# Side-chain chemistry at the interface of a minibinder and a DUF86 protein

A helical surface that mixes exposed hydrophobic side chains with charged ones poses a double problem: a binder must cover the nonpolar groups while leaving the charges paired or solvated. The DUF86 domain-containing protein from Actinomycetes presents such a site, approached here with a 94-residue helical minibinder. All structures and binding outcomes below are predictions, with no experimental measurement behind them.

The target sequence, possibly a single domain of the protein, is: MPGPCMRREFLILSELRDAAIAARDLVGDLSAPDINADPMRRAALLWQFTVLGEAANQIPDGIRDANPQIPWRAASRMRNRIVHGYWDIDVETLVATAADDLPAMIAELEALIGQFT

The starting binder is: NGGRTKAEIEADEAASRKVLKKFEKRWGIYLALLKRRDEINAALSASGGGDDDLVEEREIIEEMLRKLHKKLKKMVPVLVGFMPREDAWKAQAQ

Folding the sequences together gives this model.
Amino acid sequence: MPGPCMRREFLILSELRDAAIAARDLVGDLSAPDINADPMRRAALLWQFTVLGEAANQIPDGIRDANPQIPWRAASRMRNRIVHGYWDIDVETLVATAADDLPAMIAELEALIGQFT
Amino acid sequence: NGGRTKAEIEADEAASRKVLKKFEKRWGIYLALLKRRDEINAALSASGGGDDDLVEEREIIEEMLRKLHKKLKKMVPVLVGFMPREDAWKAQAQ
Repeated sequence: MPGPCMRREFLILSELRDAAIAARDLVGDLSAPDINADPMRRAALLWQFTVLGEAANQIPDGIRDANPQIPWRAASRMRNRIVHGYWDIDVETLVATAADDLPAMIAELEALIGQFT
Repeated sequence: NGGRTKAEIEADEAASRKVLKKFEKRWGIYLALLKRRDEINAALSASGGGDDDLVEEREIIEEMLRKLHKKLKKMVPVLVGFMPREDAWKAQAQ
């Protein structure tokens, strides 16, 4: 079995899923003003979205092309906003993404990861 | 004295601020390195990838990012430990 290659992609997908879960849980039912008033939560949330986009960029094109239901490019664009937009980070967009988009993304990632086990 | 003293509460709050400050410092460096890596990748793409100094700088940045990533990842549970109990209590109390 080609363990090393499959192990690497499995580890990257696992980090992607874990970051998405952490971001969803950090937001929960909170609003953007709630997040902005909590510096620890805001810092952790920004970190998790950065990890999400970084991990999405590391997934081979073959896997990304085979799984278009996962929003790889949206994760990458969010990371780019955080890295390059440090004066105007849009927490409203982060909260909306965590509430509206991440639950489905997590379910799709778990299904894909399950193919490796 | 079964509960926490005022001094213990104040020490916990000071520890919380210290952890956040350390996280934000490392996070700021991590972001700057990501931004510089993006700039190097764009420059190498524009020049056809032949700038050995930029390639070497990128390799150094990748190692720094790997080390910082591990440190930041280990700090996240510590940040969460200061958050979820306090937030849940405050949300229910309000």

Binder helices 2 and 3 meet over the target's Trp47, and both also reach its Met40. Helix 2 continues past the target's Ile82 and Val83 to a polar edge formed by its Glu54, Arg79 and His84. Each design is made by editing the best design so far.

## The polar edge and the central tryptophan

The first design combines Leu34Phe and Asp38His, and predicted affinity falls steeply. Binder Asp38 forms a salt bridge with target Arg79 and a hydrogen bond to target His84; histidine still lies against His84 but makes neither bond. Phe34 keeps the leucine's partners and adds target Arg79, while binder Lys35 loses its contact with His84. Leaving the arginine without its carboxylate is a plausible cause, although the bulkier ring may contribute.

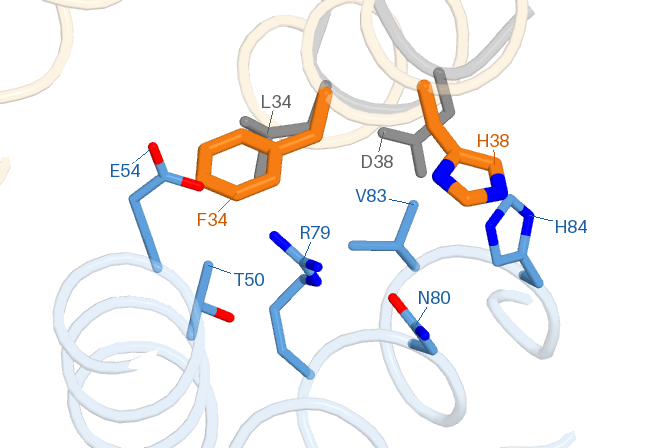
Leu34Phe and Asp38His near target Glu54, Arg79, Val83 and His84, with old side chains in gray, new ones in orange and target residues in blue. Throughout, dashed lines are the polar contacts of just the one model drawn; a bond that most other predictions lack is treated as absent in the text.

With Leu72His and Phe82His, the binder is predicted to bind far more weakly. The histidines touch the same target residues as their predecessors, Trp47 and Met40 respectively. The cost therefore seems chemical: a polar imidazole gives up water against these largely nonpolar side chains and gains no hydrogen bond to the target. Either edit could dominate.

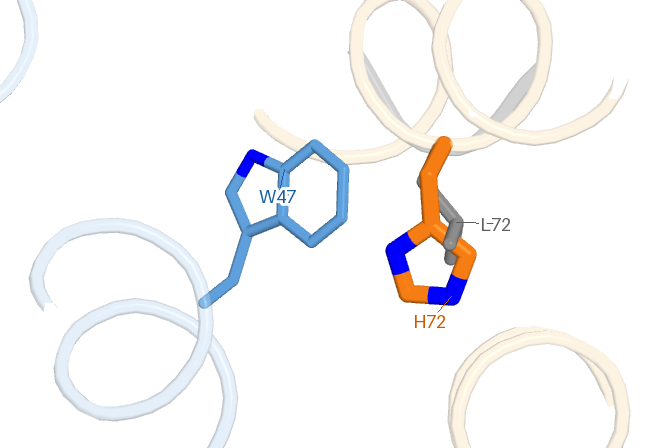
Leu72His beside target Trp47.

Leu31Phe together with Lys35Ile is expected to hurt. Phe31 spreads from target Val83 to Thr50 and Ile82, and Ile35 adds target Val83 to the lysine's contact with His84. Meanwhile binder Trp27 loses Ile82, so the added bulk may be crowding its neighbours. The starting binder remains the best design so far.

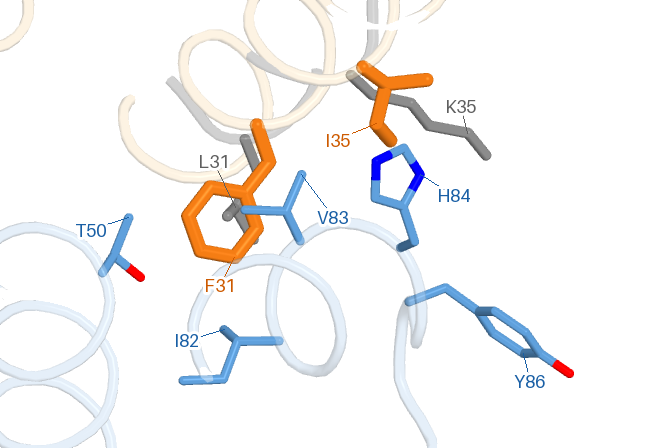
Leu31Phe and Lys35Ile among target Thr50, Ile82, Val83 and His84.

## The surface around target Met40

Val76Ile and Met83Ile give a design predicted to bind more tightly. Longer than valine by a carbon, Ile76 keeps target Trp47 and also reaches Ala44. In the binder's loop, Ile83 retains target Met40 and Arg41 but gives up Leu26. Better filling at 76 or lower flexibility at 83 could explain the gain, and both edits are carried forward.

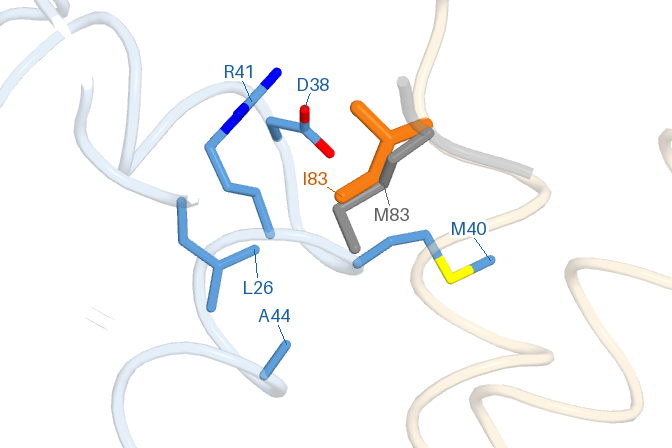
Met83Ile with target Leu26, Met40 and Arg41.

Predicted affinity holds about level with Arg17Lys and Leu20Phe. Either basic side chain at 17 only grazes target Met40. Phe20 covers target Pro39 and Met40 as leucine does and extends to Ala43, so a ring appears to fit without offering an advantage. Neither edit is kept.

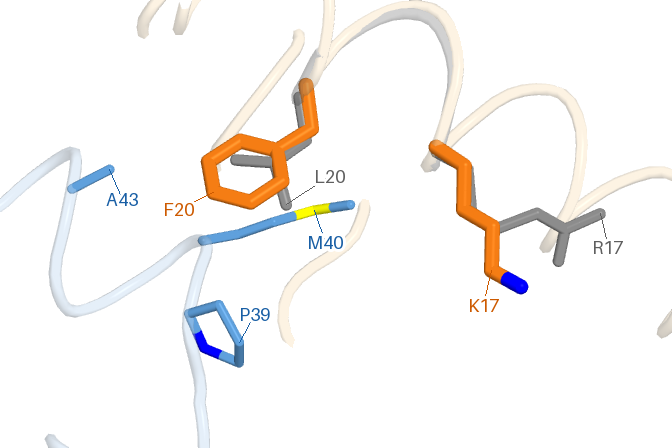
Leu20Phe and Arg17Lys near target Pro39, Met40 and Ala43.

When Val80Ala is paired with Phe82Leu, the modelled interface deteriorates. Binder Val80 brushes target Leu26 and Ala44, whereas alanine makes no lasting contact. Leu82 actually sits more firmly on target Met40 than the phenylalanine, which only skims it in the best design so far. Lost hydrophobic volume may matter, but the contacts give no clear explanation.

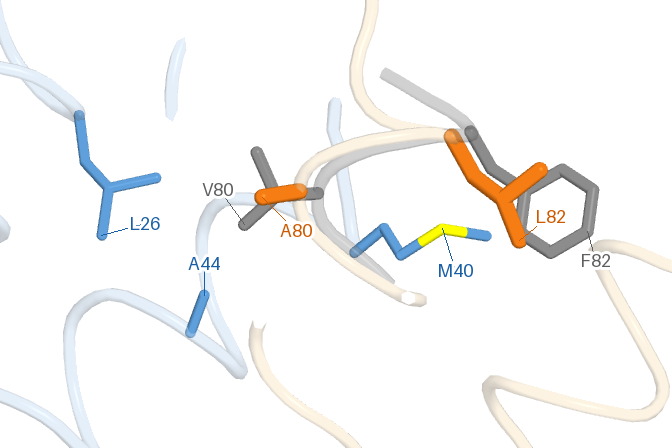
Phe82Leu and Val80Ala with target Leu26, Met40 and Ala44.

## Along binder helix 2

Leu31Phe returns alongside the reversion Ile76Val, and the pair is expected to hurt greatly. Phe31 trades target Val83 for Thr50 and Ile82, binder Trp27 loses target Trp47, Thr50 and Ile82, and Val76 no longer reaches target Ala44. Both designs containing Phe31 disturb Trp27, which suggests that the rings compete for space, although neither design isolates that edit.

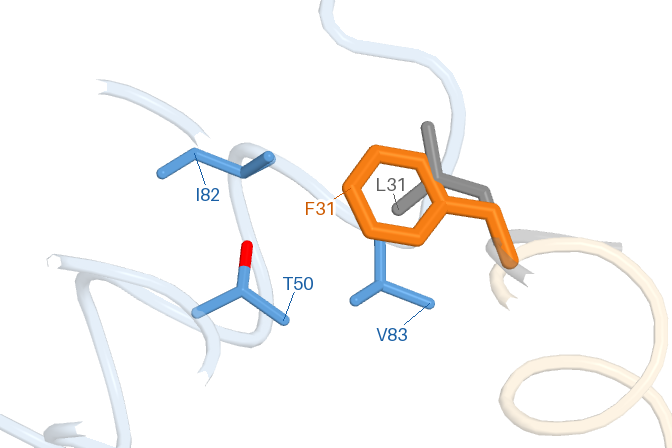
Leu31Phe with target Thr50, Ile82 and Val83.

A design carrying Leu20Glu and Leu34Met is predicted to bind more weakly. Glu20 keeps target Met40 but loses Pro39, while Met34 adds target Thr50 to the existing contacts with Glu54 and Val83. Placing a carboxylate on a nonpolar patch is the likelier liability, though methionine's flexibility could also carry a cost.

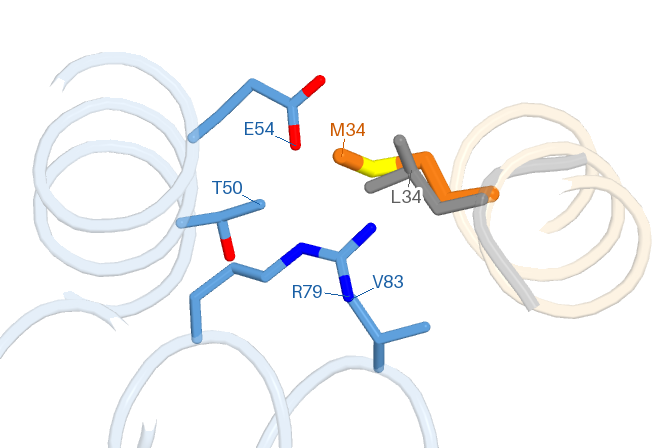
Leu34Met among target Thr50, Glu54, Arg79 and Val83.

With Ala14Pro and Trp27Phe, the modelled interface improves. Phe27 preserves the tryptophan's contacts with target Leu46, Trp47 and Thr50, and target Ile82 passes to binder Leu31. Binder Leu79 also gains target Ala44. The smaller ring may let its neighbours settle more closely. Position 14 has no persistent target contact in either form, but proline could stiffen its loop, so the credit cannot be assigned. Both edits join the best design so far.

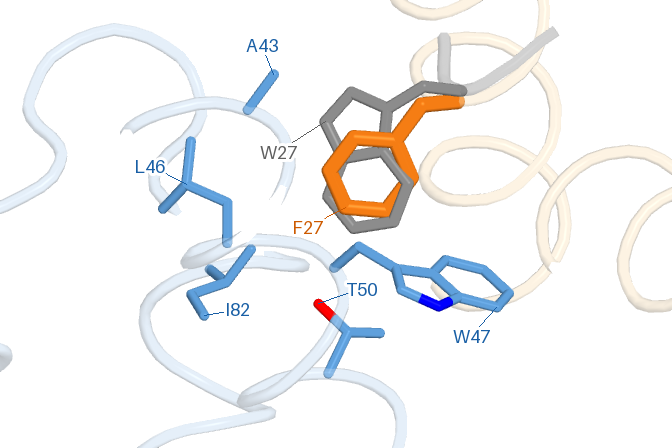
Trp27Phe with target Leu46, Trp47, Thr50 and Ile82.

Arg26Lys and Glu57Gln leave predicted affinity essentially unchanged and are not retained. Neither position engages the target before or after the edits, which is consistent with this tolerance.

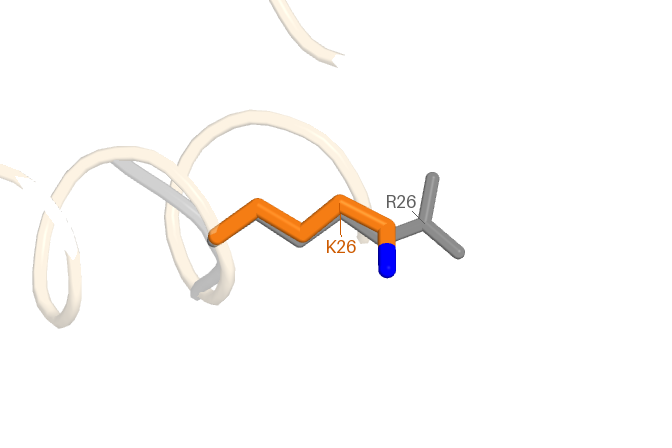
Arg26Lys, with no target residue near enough to be drawn.

After Leu20Tyr and Phe27Met, predicted affinity falls. The binder adopts a different pose: position 20 leaves target Pro39 and Met40 for Glu15 and Val51, and position 27 keeps target Trp47 but exchanges Leu46 and Thr50 for Ala44. Since phenylalanine appears tolerated at 20, an aromatic ring alone is an unlikely cause. The added hydroxyl, or the loss of the ring at 27, may unsettle the original arrangement.

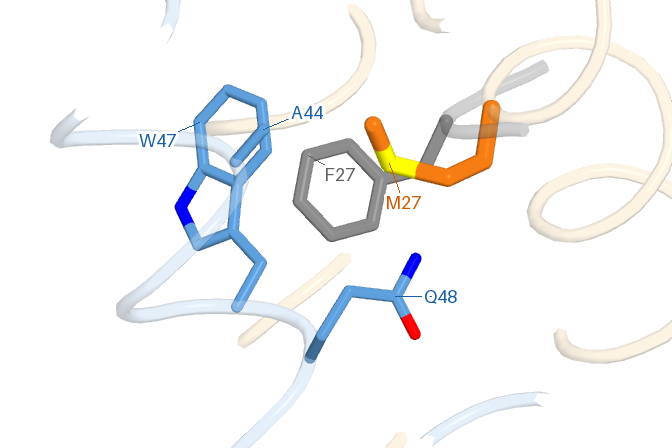
Phe27Met near target Ala44, Trp47 and Gln48, with the old binder superposed on the new pose.

## Binder helix 3 and the periphery

Lys6Glu with Ala88Gln makes no appreciable difference to predicted binding. These positions, in binder helices 1 and 4, form no stable target contact in either version, and the edits are set aside.

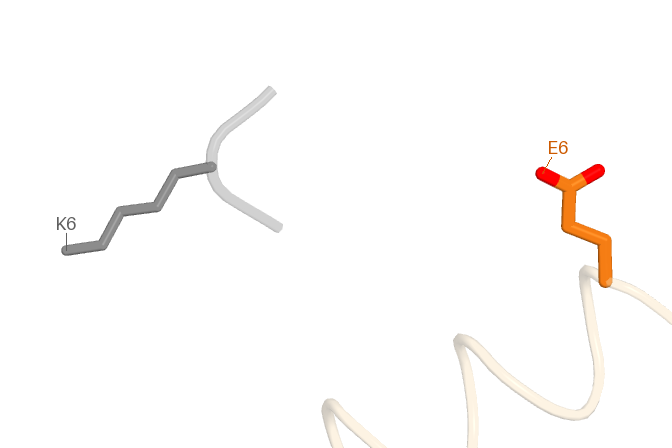
Lys6Glu, with the old binder superposed on the new pose and no target residue close enough to show.

His69Met and Leu72Asp lower predicted affinity sharply. In the best design so far, binder His69 hydrogen-bonds to target Glu15, and both it and Leu72 rest against target Trp47. The edited binder cannot be placed reliably, so its contacts are unknown. Methionine cannot donate that hydrogen bond, and aspartate would bring a charge against the indole. The histidine tried earlier at 72 likewise suggests a need for a nonpolar residue, though each came with another edit.

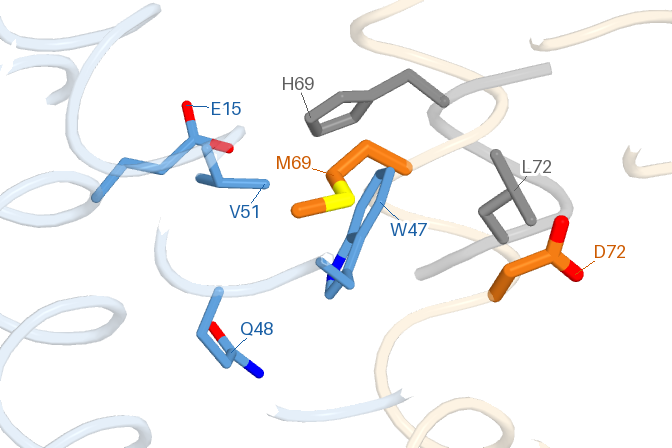
His69Met and Leu72Asp laid onto the earlier design's pose, near target Glu15, Trp47, Gln48 and Val51.

The design with Gly28Leu and Trp89Tyr is predicted to bind about as tightly as the best design so far. Neither original residue makes a lasting target contact. Leu28 now meets target Tyr86, and Tyr89 lies against target Leu30 and Asp34 while hydrogen-bonding to the target's Asp38 and Arg41. Such peripheral bonds may merely replace those made with water. The edits are not adopted.

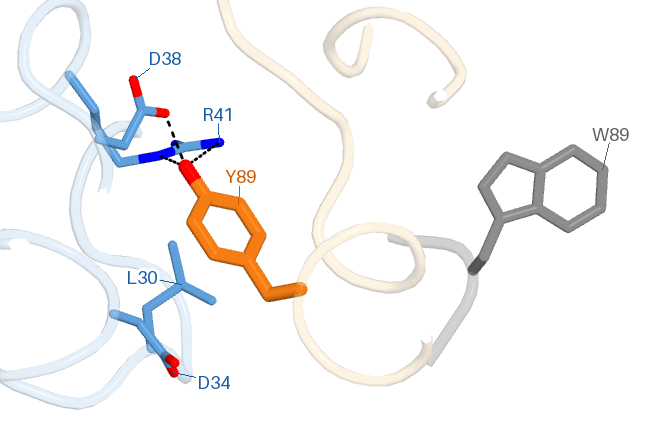
Trp89Tyr near target Leu30, Asp34, Asp38 and Arg41, with the old binder superposed on the new pose.

Gly28Leu, now paired with Lys71Thr, is expected neither to help nor to hurt. Leu28 reaches target Tyr86 and Trp87, while position 71 stays out of the interface. Extra packing at this rim again brings no evident benefit, and the pair is dropped.

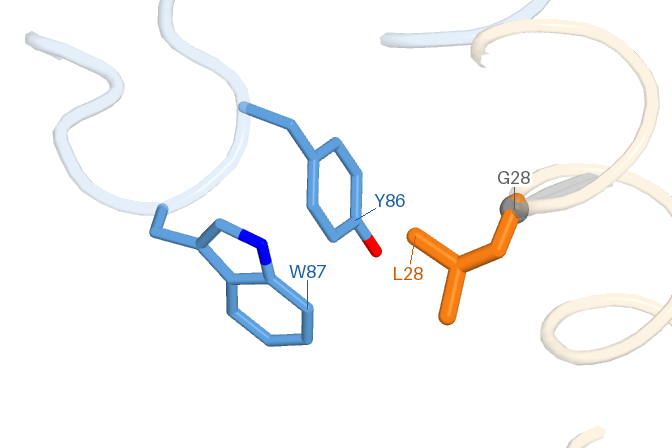
Gly28Leu beside target Tyr86 and Trp87.

With Arg17Phe and Asp87Phe, predicted affinity stays much the same. Phe17 only brushes target Met40, as arginine does. Position 87, previously unengaged, gains a hydrogen bond to target Arg41, but through the backbone, which does not call for an aromatic ring. Neither edit is carried forward.

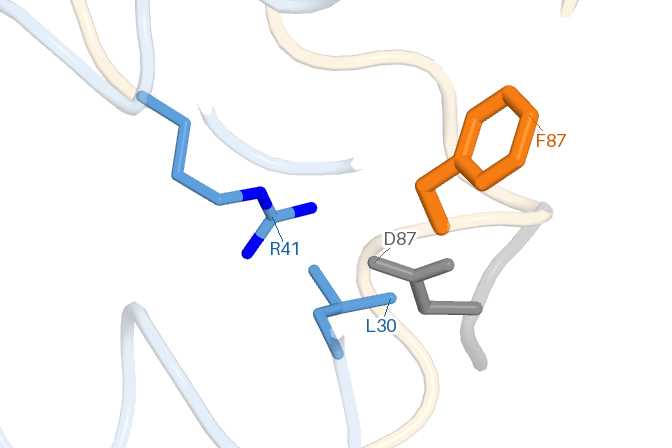
Asp87Phe near target Leu30 and Arg41.

## The interface as a whole

The best design overall carries Ala14Pro, Trp27Phe, Val76Ile and Met83Ile. It is predicted to bind more tightly than the starting binder, and its interface is modelled with confidence.

Its sequence is: NGGRTKAEIEADEPASRKVLKKFEKRFGIYLALLKRRDEINAALSASGGGDDDLVEEREIIEEMLRKLHKKLKKMIPVLVGFIPREDAWKAQAQ

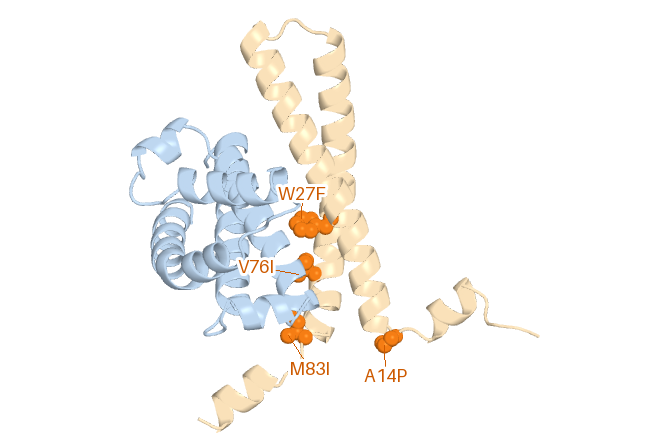
The final complex, with the target in pale blue, the binder in pale orange and side chains that differ from the start as orange spheres.

The predictions favor a closely fitted, largely hydrophobic collar around target Trp47, supplied by binder Phe23, Phe27, Tyr30, Leu72 and Ile76. They also favor nonpolar cover for target Met40, from binder Leu20, Leu79, Phe82 and Ile83. Shape appears to matter more than bulk: the preferred combination has phenylalanine at 27, leucine at 31 and 34 against target Val83, and isoleucine at 76 and 83. Around this core, binder Arg37 and Asp38 pair with target Glu54 and Arg79, and binder His69 hydrogen-bonds to target Glu15.

Because the edits come in pairs, preferences at single positions remain inferences. Within that limit, the predictions argue against polar or charged side chains at binder positions 20, 72 and 82, a large ring at 31, smaller side chains at 80 and 82 together, and removal of the polar bonds made by 38 and 69. They favor refining the hydrophobic core, with its polar partners preserved, over adding contacts at the periphery.